# Fitting a nanobody to a helical face of a CoA-binding protein

How does a binder grip a surface that offers mostly small or nonpolar side chains? On this bacterial CoA-binding domain-containing protein, the site is a helical patch of alanines, valine, isoleucine and tyrosine, bordered by polar residues and loops. All structures and outcomes here are computed, and none is measured.

Target: MRVTKTEKEILSKYKTVAVVGASPDPERHSNAVMAYLIASGYKVIPINPTVESVLGRKTYPDLPSVPEKIEVVDVFRASDKVMPTVDEAIGIGAKVVWFQEGVINEEAAEKARQAGLIVIMDKCIAKAHAAFTGATH

Starting nanobody: QVQLVESGGGLVQAGGSLRLSCAASGSTSNIISTGWYRQAPGKQRELVAAIKMFGGDEYADSVKGRFTLSRDNAKNTVYLQMNSLKPEDTAVYYCNVRKIKEYWGQGTQVTVSS

A model of the two together, with the target as the first chain:
Amino acid sequence: MRVTKTEKEILSKYKTVAVVGASPDPERHSNAVMAYLIASGYKVIPINPTVESVLGRKTYPDLPSVPEKIEVVDVFRASDKVMPTVDEAIGIGAKVVWFQEGVINEEAAEKARQAGLIVIMDKCIAKAHAAFTGATH
Amino acid sequence: QVQLVESGGGLVQAGGSLRLSCAASGSTSNIISTGWYRQAPGKQRELVAAIKMFGGDEYADSVKGRFTLSRDNAKNTVYLQMNSLKPEDTAVYYCNVRKIKEYWGQGTQVTVSS
């Protein structure tokens, strides 16, 4: 997998990541990605309205309820359900919306870009980070 | 909360083979990587081989083609098959598991005589 210059800049510049669709189930991809990001030194905030914690981190039901600044919004939601997440990301002043593998919504991406956010789509943030750190010799 | 039990070290002639085992127990979910490091006298600890959750398997250049990682998920055990051993492979070999925290085994000595 190739890591773009933009992705490298995001991963080195921003340190606070909200994981939308976080799951306490260790077999879910969102759980594995969250564990990876924590181990890599990111501050990770799970967003899930149905559970109280994920990987020892307090969970919040939505982005506006988080009492701290979120820089990157990492999205594990069905492609047809991401627009409310994008609206929230814009409203809280996030810098990046990162749609995970299989999450593709051009309308939502365009809305985020027009609001000034950087959009990454259909790509795993953990795979990008692993490729970035492995390539930095 | 992860316990690592290493085995398989010993003395072997150059050109011979050894198989190291690392059995993990305890809280074994969310493992980011599992693998082997080694430290020879007077040298820094170095990565030998690792199975990574993201980014695939990694081997040190000095062991590629000679050493092979494998695993038995039912036993939570990772193996290092070491073939065509050389005197420069002589070291203490350490099992390593990385989750949010990092865990190490006690080390097992591998000595390769000429």

Numbering runs sequentially along each chain, without an antibody scheme. Each step alters the running best, initially the starting nanobody, and every change is in the binder.

## The nonpolar patch and its rim

Binder I32 rests on target A35 and Y36, binder F54 on target A32, V33, Y36, A126 and K127, and binder I100 on target I38. What does I32N+F54M+I100D do?

The predicted effect is strongly negative, and no reliable pose emerges. Losing an aromatic ring while making two nonpolar contacts polar probably undermines the interface, though no single change can be blamed.

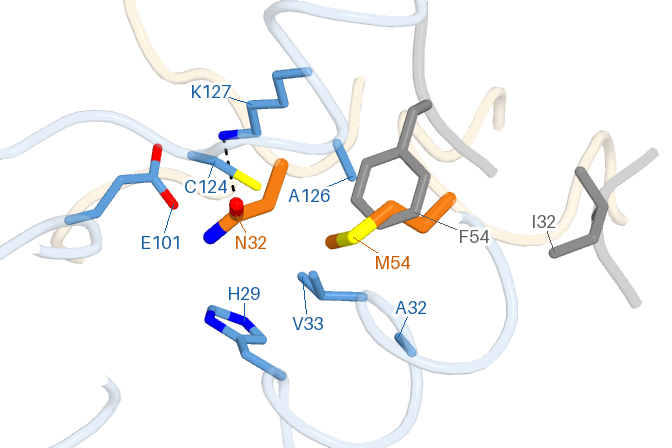
F54M and I32N, with old side chains gray and new ones orange, near target A32, V33, A126 and K127 in blue. The close-ups each come from a single predicted structure, whose polar contacts are dashed; the text goes by what most predictions agree on, which may be fewer bonds.

Binder S29 lies against target P26, binder G55 grazes target A130, and binder I100 meets target I38. How does S29D+G55D+I100H fare?

It is expected to hurt badly, leaving the nanobody's placement uncertain. Carboxylates may be costly beside nonpolar residues, or histidine may replace isoleucine poorly; this step cannot separate the two.

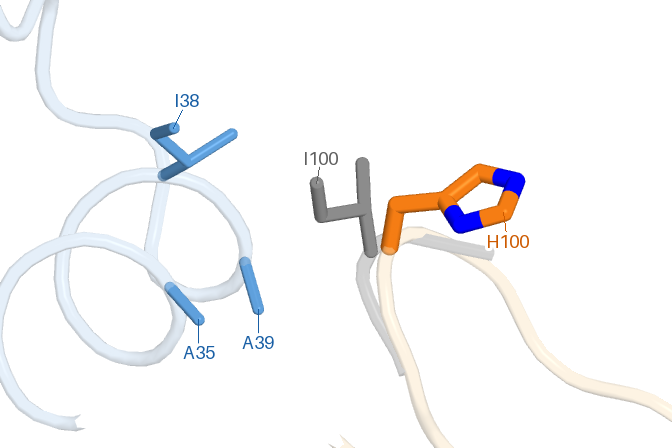
I100H, laid onto the earlier design's pose, beside target A35, I38 and A39.

In CDR1, binder I32 sits on target A35 and Y36. What follows from I32L, which moves the side chain's branch point?

The modelled interaction gets stronger, and this becomes the running best. Leucine keeps both partners, while target A35 gains contact with binder I100 and loses it with binder N30. Branching farther from the backbone may let the neighboring side chains settle better on the helix.

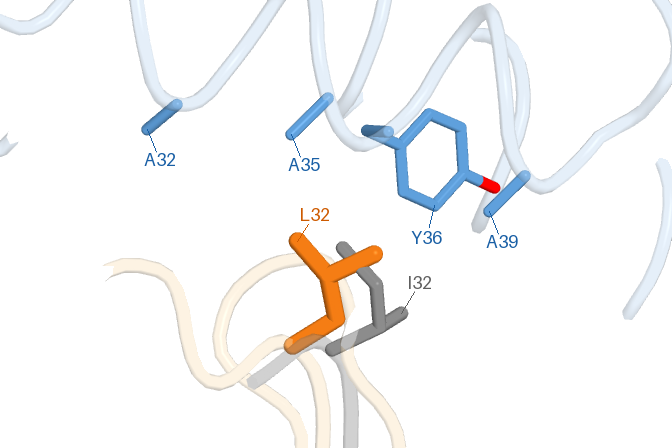
I32L against target A32, A35, Y36 and A39.

## The CDR3 contact

Binder I100 now touches target A35, I38 and L55. What happens with I100V, one carbon smaller?

Predicted affinity is lower, so isoleucine stays. Valine retains only target A35, apparently being too short to reach the other two.

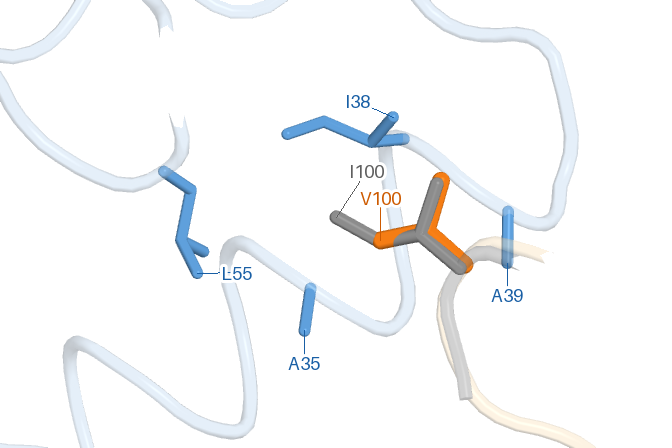
I100V near target A35, I38 and L55.

And I100L, which reshapes the side chain lying on target A35, I38 and L55 without altering its size?

This is predicted to be deleterious and is dropped. Leucine holds target A35 and I38 but loses target L55, suggesting that shape matters here as well as volume.

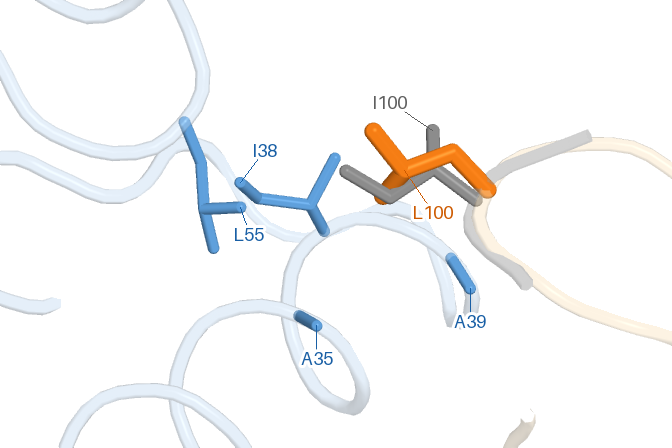
I100L beside target A35, I38 and L55.

## CDR1 and CDR2 along the helices

Binder N30 forms a hydrogen bond with target N31. What is the effect of N30P?

The predicted effect is positive, and proline joins L32 in the running best. The hydrogen bond disappears, and the ring lies against target A32. An exposed hydrogen bond competes with water, so a compact nonpolar contact may be worth more. Proline could also steady the loop.

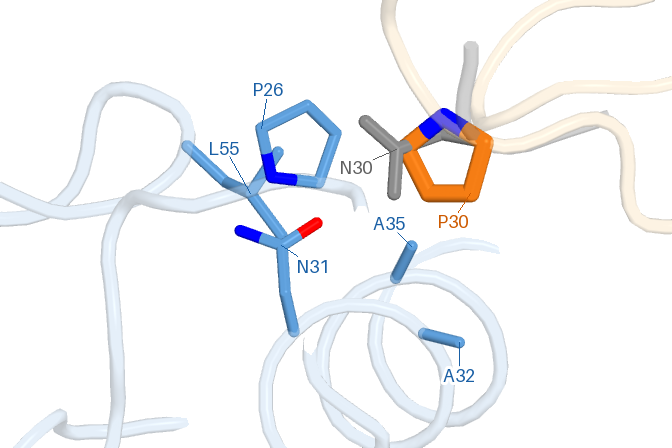
N30P with target P26, N31, A32 and A35.

Binder L32 covers target A35 and Y36, while binder G55 skims target A130. Binder F54 nestles among target A32, V33, Y36, C124, A126 and K127. What comes of L32I+F54P+G55F?

The modelled interaction gets much weaker, with no trustworthy pose. The return to isoleucine undoes an earlier gain, and a ring at binder position 55 probably cannot substitute for one at 54, although the individual costs are unknown.

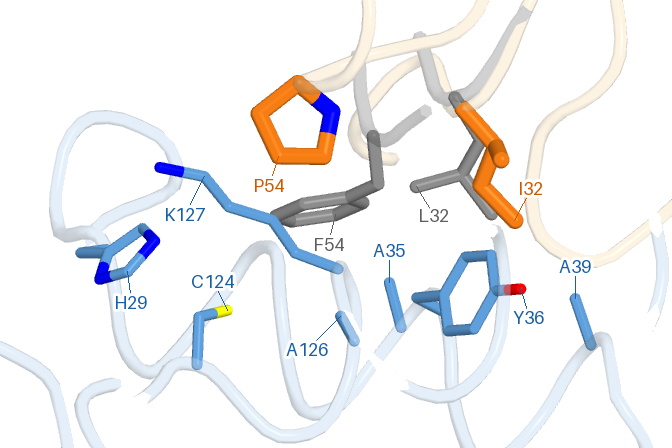
F54P and L32I, laid onto the earlier design's pose, near target A35, Y36, C124 and K127.

Binder T28 only brushes target P26, whereas binder L32 and F54 share target Y36 among their helical contacts. Where does T28I+L32R+F54I lead?

Predicted affinity is far lower, and the new contacts cannot be assigned reliably. Plausibly, arginine brings charge onto a nonpolar patch while isoleucine fills less space than the ring it replaces.

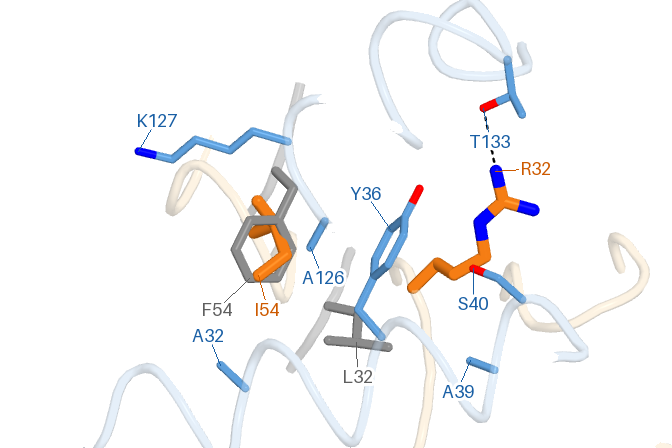
F54I and L32R among target A32, Y36, A126 and K127.

Binder P30 leans on target A32, binder L32 on target A35 and Y36, and binder G55 just reaches target A130. What about P30A+L32V+G55F?

The combination is predicted to be highly deleterious, so the running best stands. No dependable pose is found. Shrinking two contact residues while adding bulk at a glycine may spoil the fit, but none of these is tested alone.

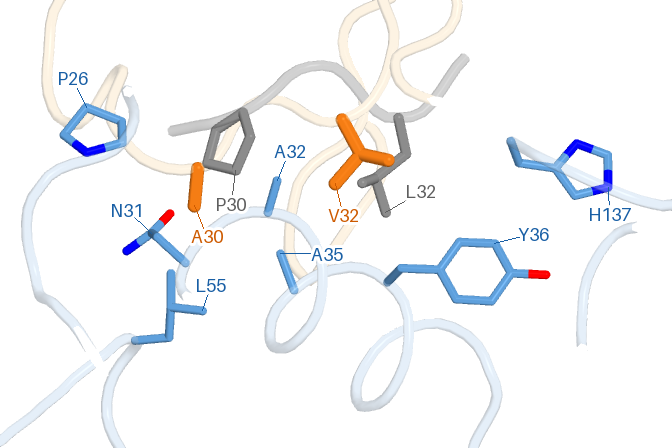
P30A and L32V near target N31, A32, A35 and Y36.

Binder S29 now lacks a consistent partner, binder M53 contacts target A32, and binder G55 grazes target A130. How does S29Y+M53L+G55A compare?

It is expected to help, and all three changes carry forward. Binder Y29 settles on target L55, which binder I100 no longer holds. Binder L53 has only faint contact with target A32, as binder A55 does with target A130. The tyrosine contact is a possible explanation, but this step does not isolate it.

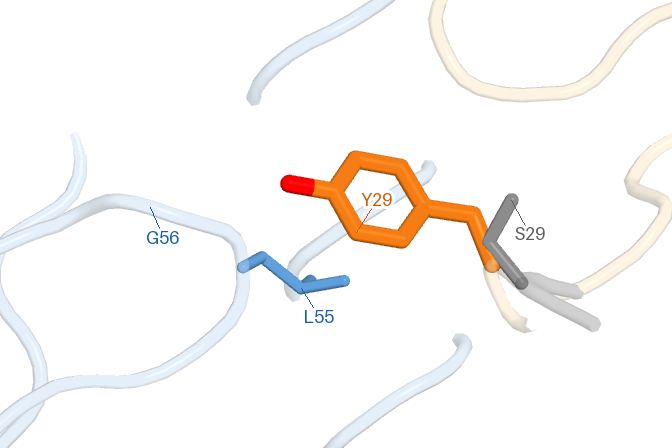
S29Y beside target L55 and G56.

## Around target A35 and L55

In this setting, binder I100 touches target A35 and I38. What does I100L do here?

The modelled interaction gets weaker, and isoleucine remains. Leucine reaches the same two residues, so the contacts do not explain the difference.

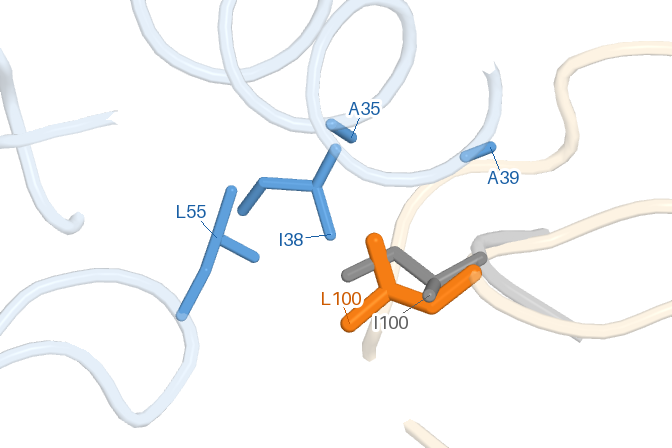
I100L with target A35, I38, A39 and L55.

Binder P30 now sits against target A32 and A35. How does P30F turn out?

The predicted effect is sharply negative, and the nanobody cannot be placed with confidence. Phenylalanine may be too bulky this close to the helix, and it gives up proline's backbone constraint. Proline is kept.

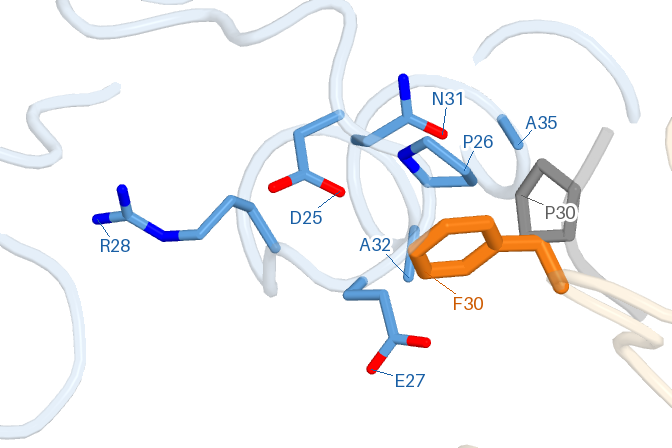
P30F near target P26, N31, A32 and A35.

Binder Y29 rests on target L55. What does Y29Q bring?

It is predicted to be about neutral, and the running best keeps tyrosine. Glutamine hardly reaches target L55, but binder I100 regains that contact, perhaps compensating. The ring therefore seems dispensable, which cautions against crediting it for the earlier triple change.

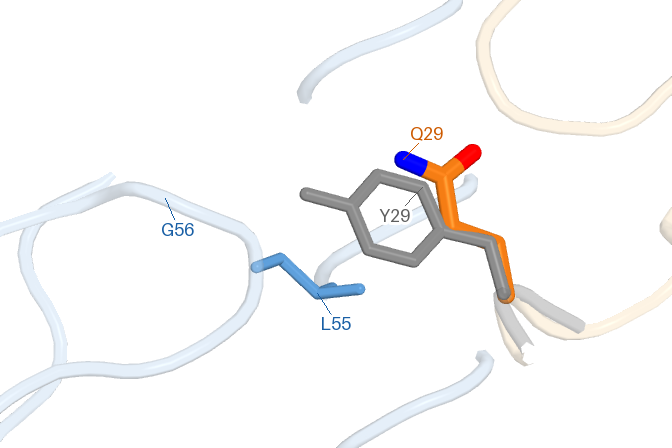
Y29Q next to target L55 and G56.

## Between target Y36 and the C-terminal tail

Binder S33 makes glancing contact with target H137. What results from S33L?

This change is expected to hurt severely and is discarded. Without a reliable pose the cause is uncertain, but leucine may not fit where the small, polar serine does.

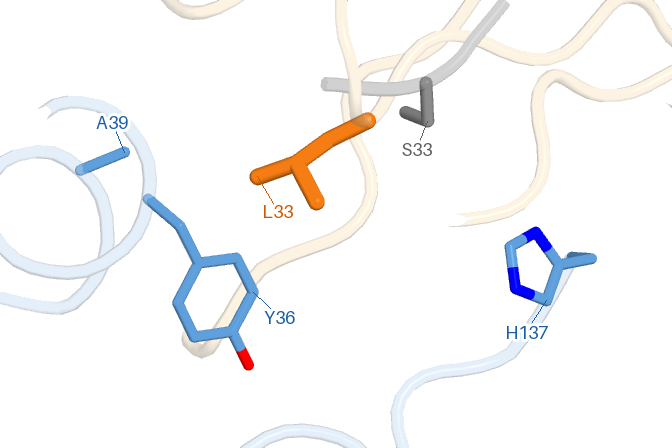
S33L near target Y36, A39 and H137.

Binder L32 lies on target A35 and Y36. What happens with the aromatic replacement L32F?

Predicted affinity is much lower, so leucine stays. Phenylalanine keeps both partners and adds target A39 and H137, yet binder I100 loses target A35 and I38. The larger ring probably pushes CDR3 off the helix, gaining contacts at a neighbor's expense.

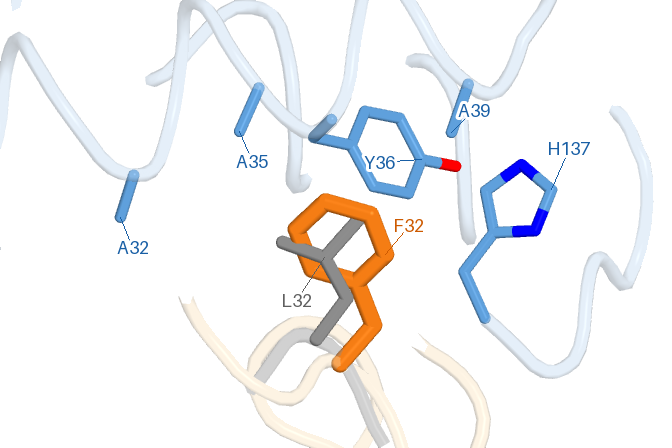
L32F among target A35, Y36, A39 and H137.

## The whole interface

The overall best design carries S29Y+N30P+I32L+M53L+G55A. Its predicted affinity is far higher than that of the start, and its interface is modelled with confidence.

Best design: QVQLVESGGGLVQAGGSLRLSCAASGSTYPILSTGWYRQAPGKQRELVAAIKLFAGDEYADSVKGRFTLSRDNAKNTVYLQMNSLKPEDTAVYYCNVRKIKEYWGQGTQVTVSS

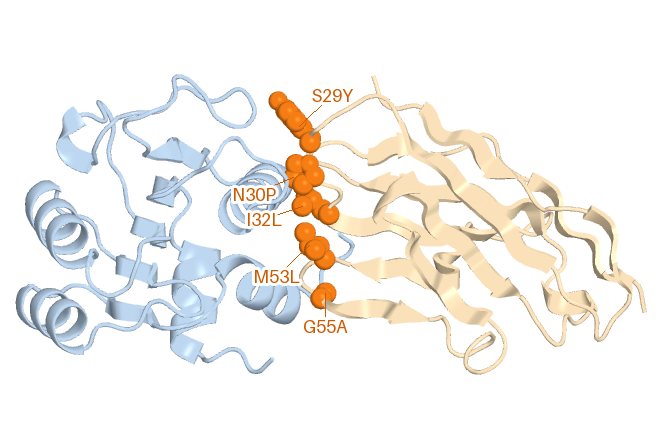
The whole complex, with the target pale blue, the binder pale orange and side chains that differ from the start as orange spheres.

The predictions favor closely fitted nonpolar side chains along the target helix bearing A32, A35, Y36 and I38. Single changes support a compact proline at binder position 30, leucine at 32 and isoleucine at 100. The two isomers are not interchangeable, since each is preferred at a different position.

Binder F54 bridges that helix and target C124, A126 and K127. Its ring seems worth keeping, although it is only ever replaced alongside other changes. At the target's tail, binder K52 hydrogen-bonds to the backbone of A135 and touches T136, while binder R98 lies against T136 and H137; neither binder residue is varied. Binder position 29 accepts tyrosine or glutamine, and binder L53 and A55 are supported only as part of a group.

The predictions disfavor large rings at binder positions 30 and 32, leucine at 33, and a shorter or differently branched side chain at 100. Combined changes also argue, less directly, against charge on the nonpolar patch and bulk at binder position 55. What they favor is a set of side chains that cover the helix together without crowding one another.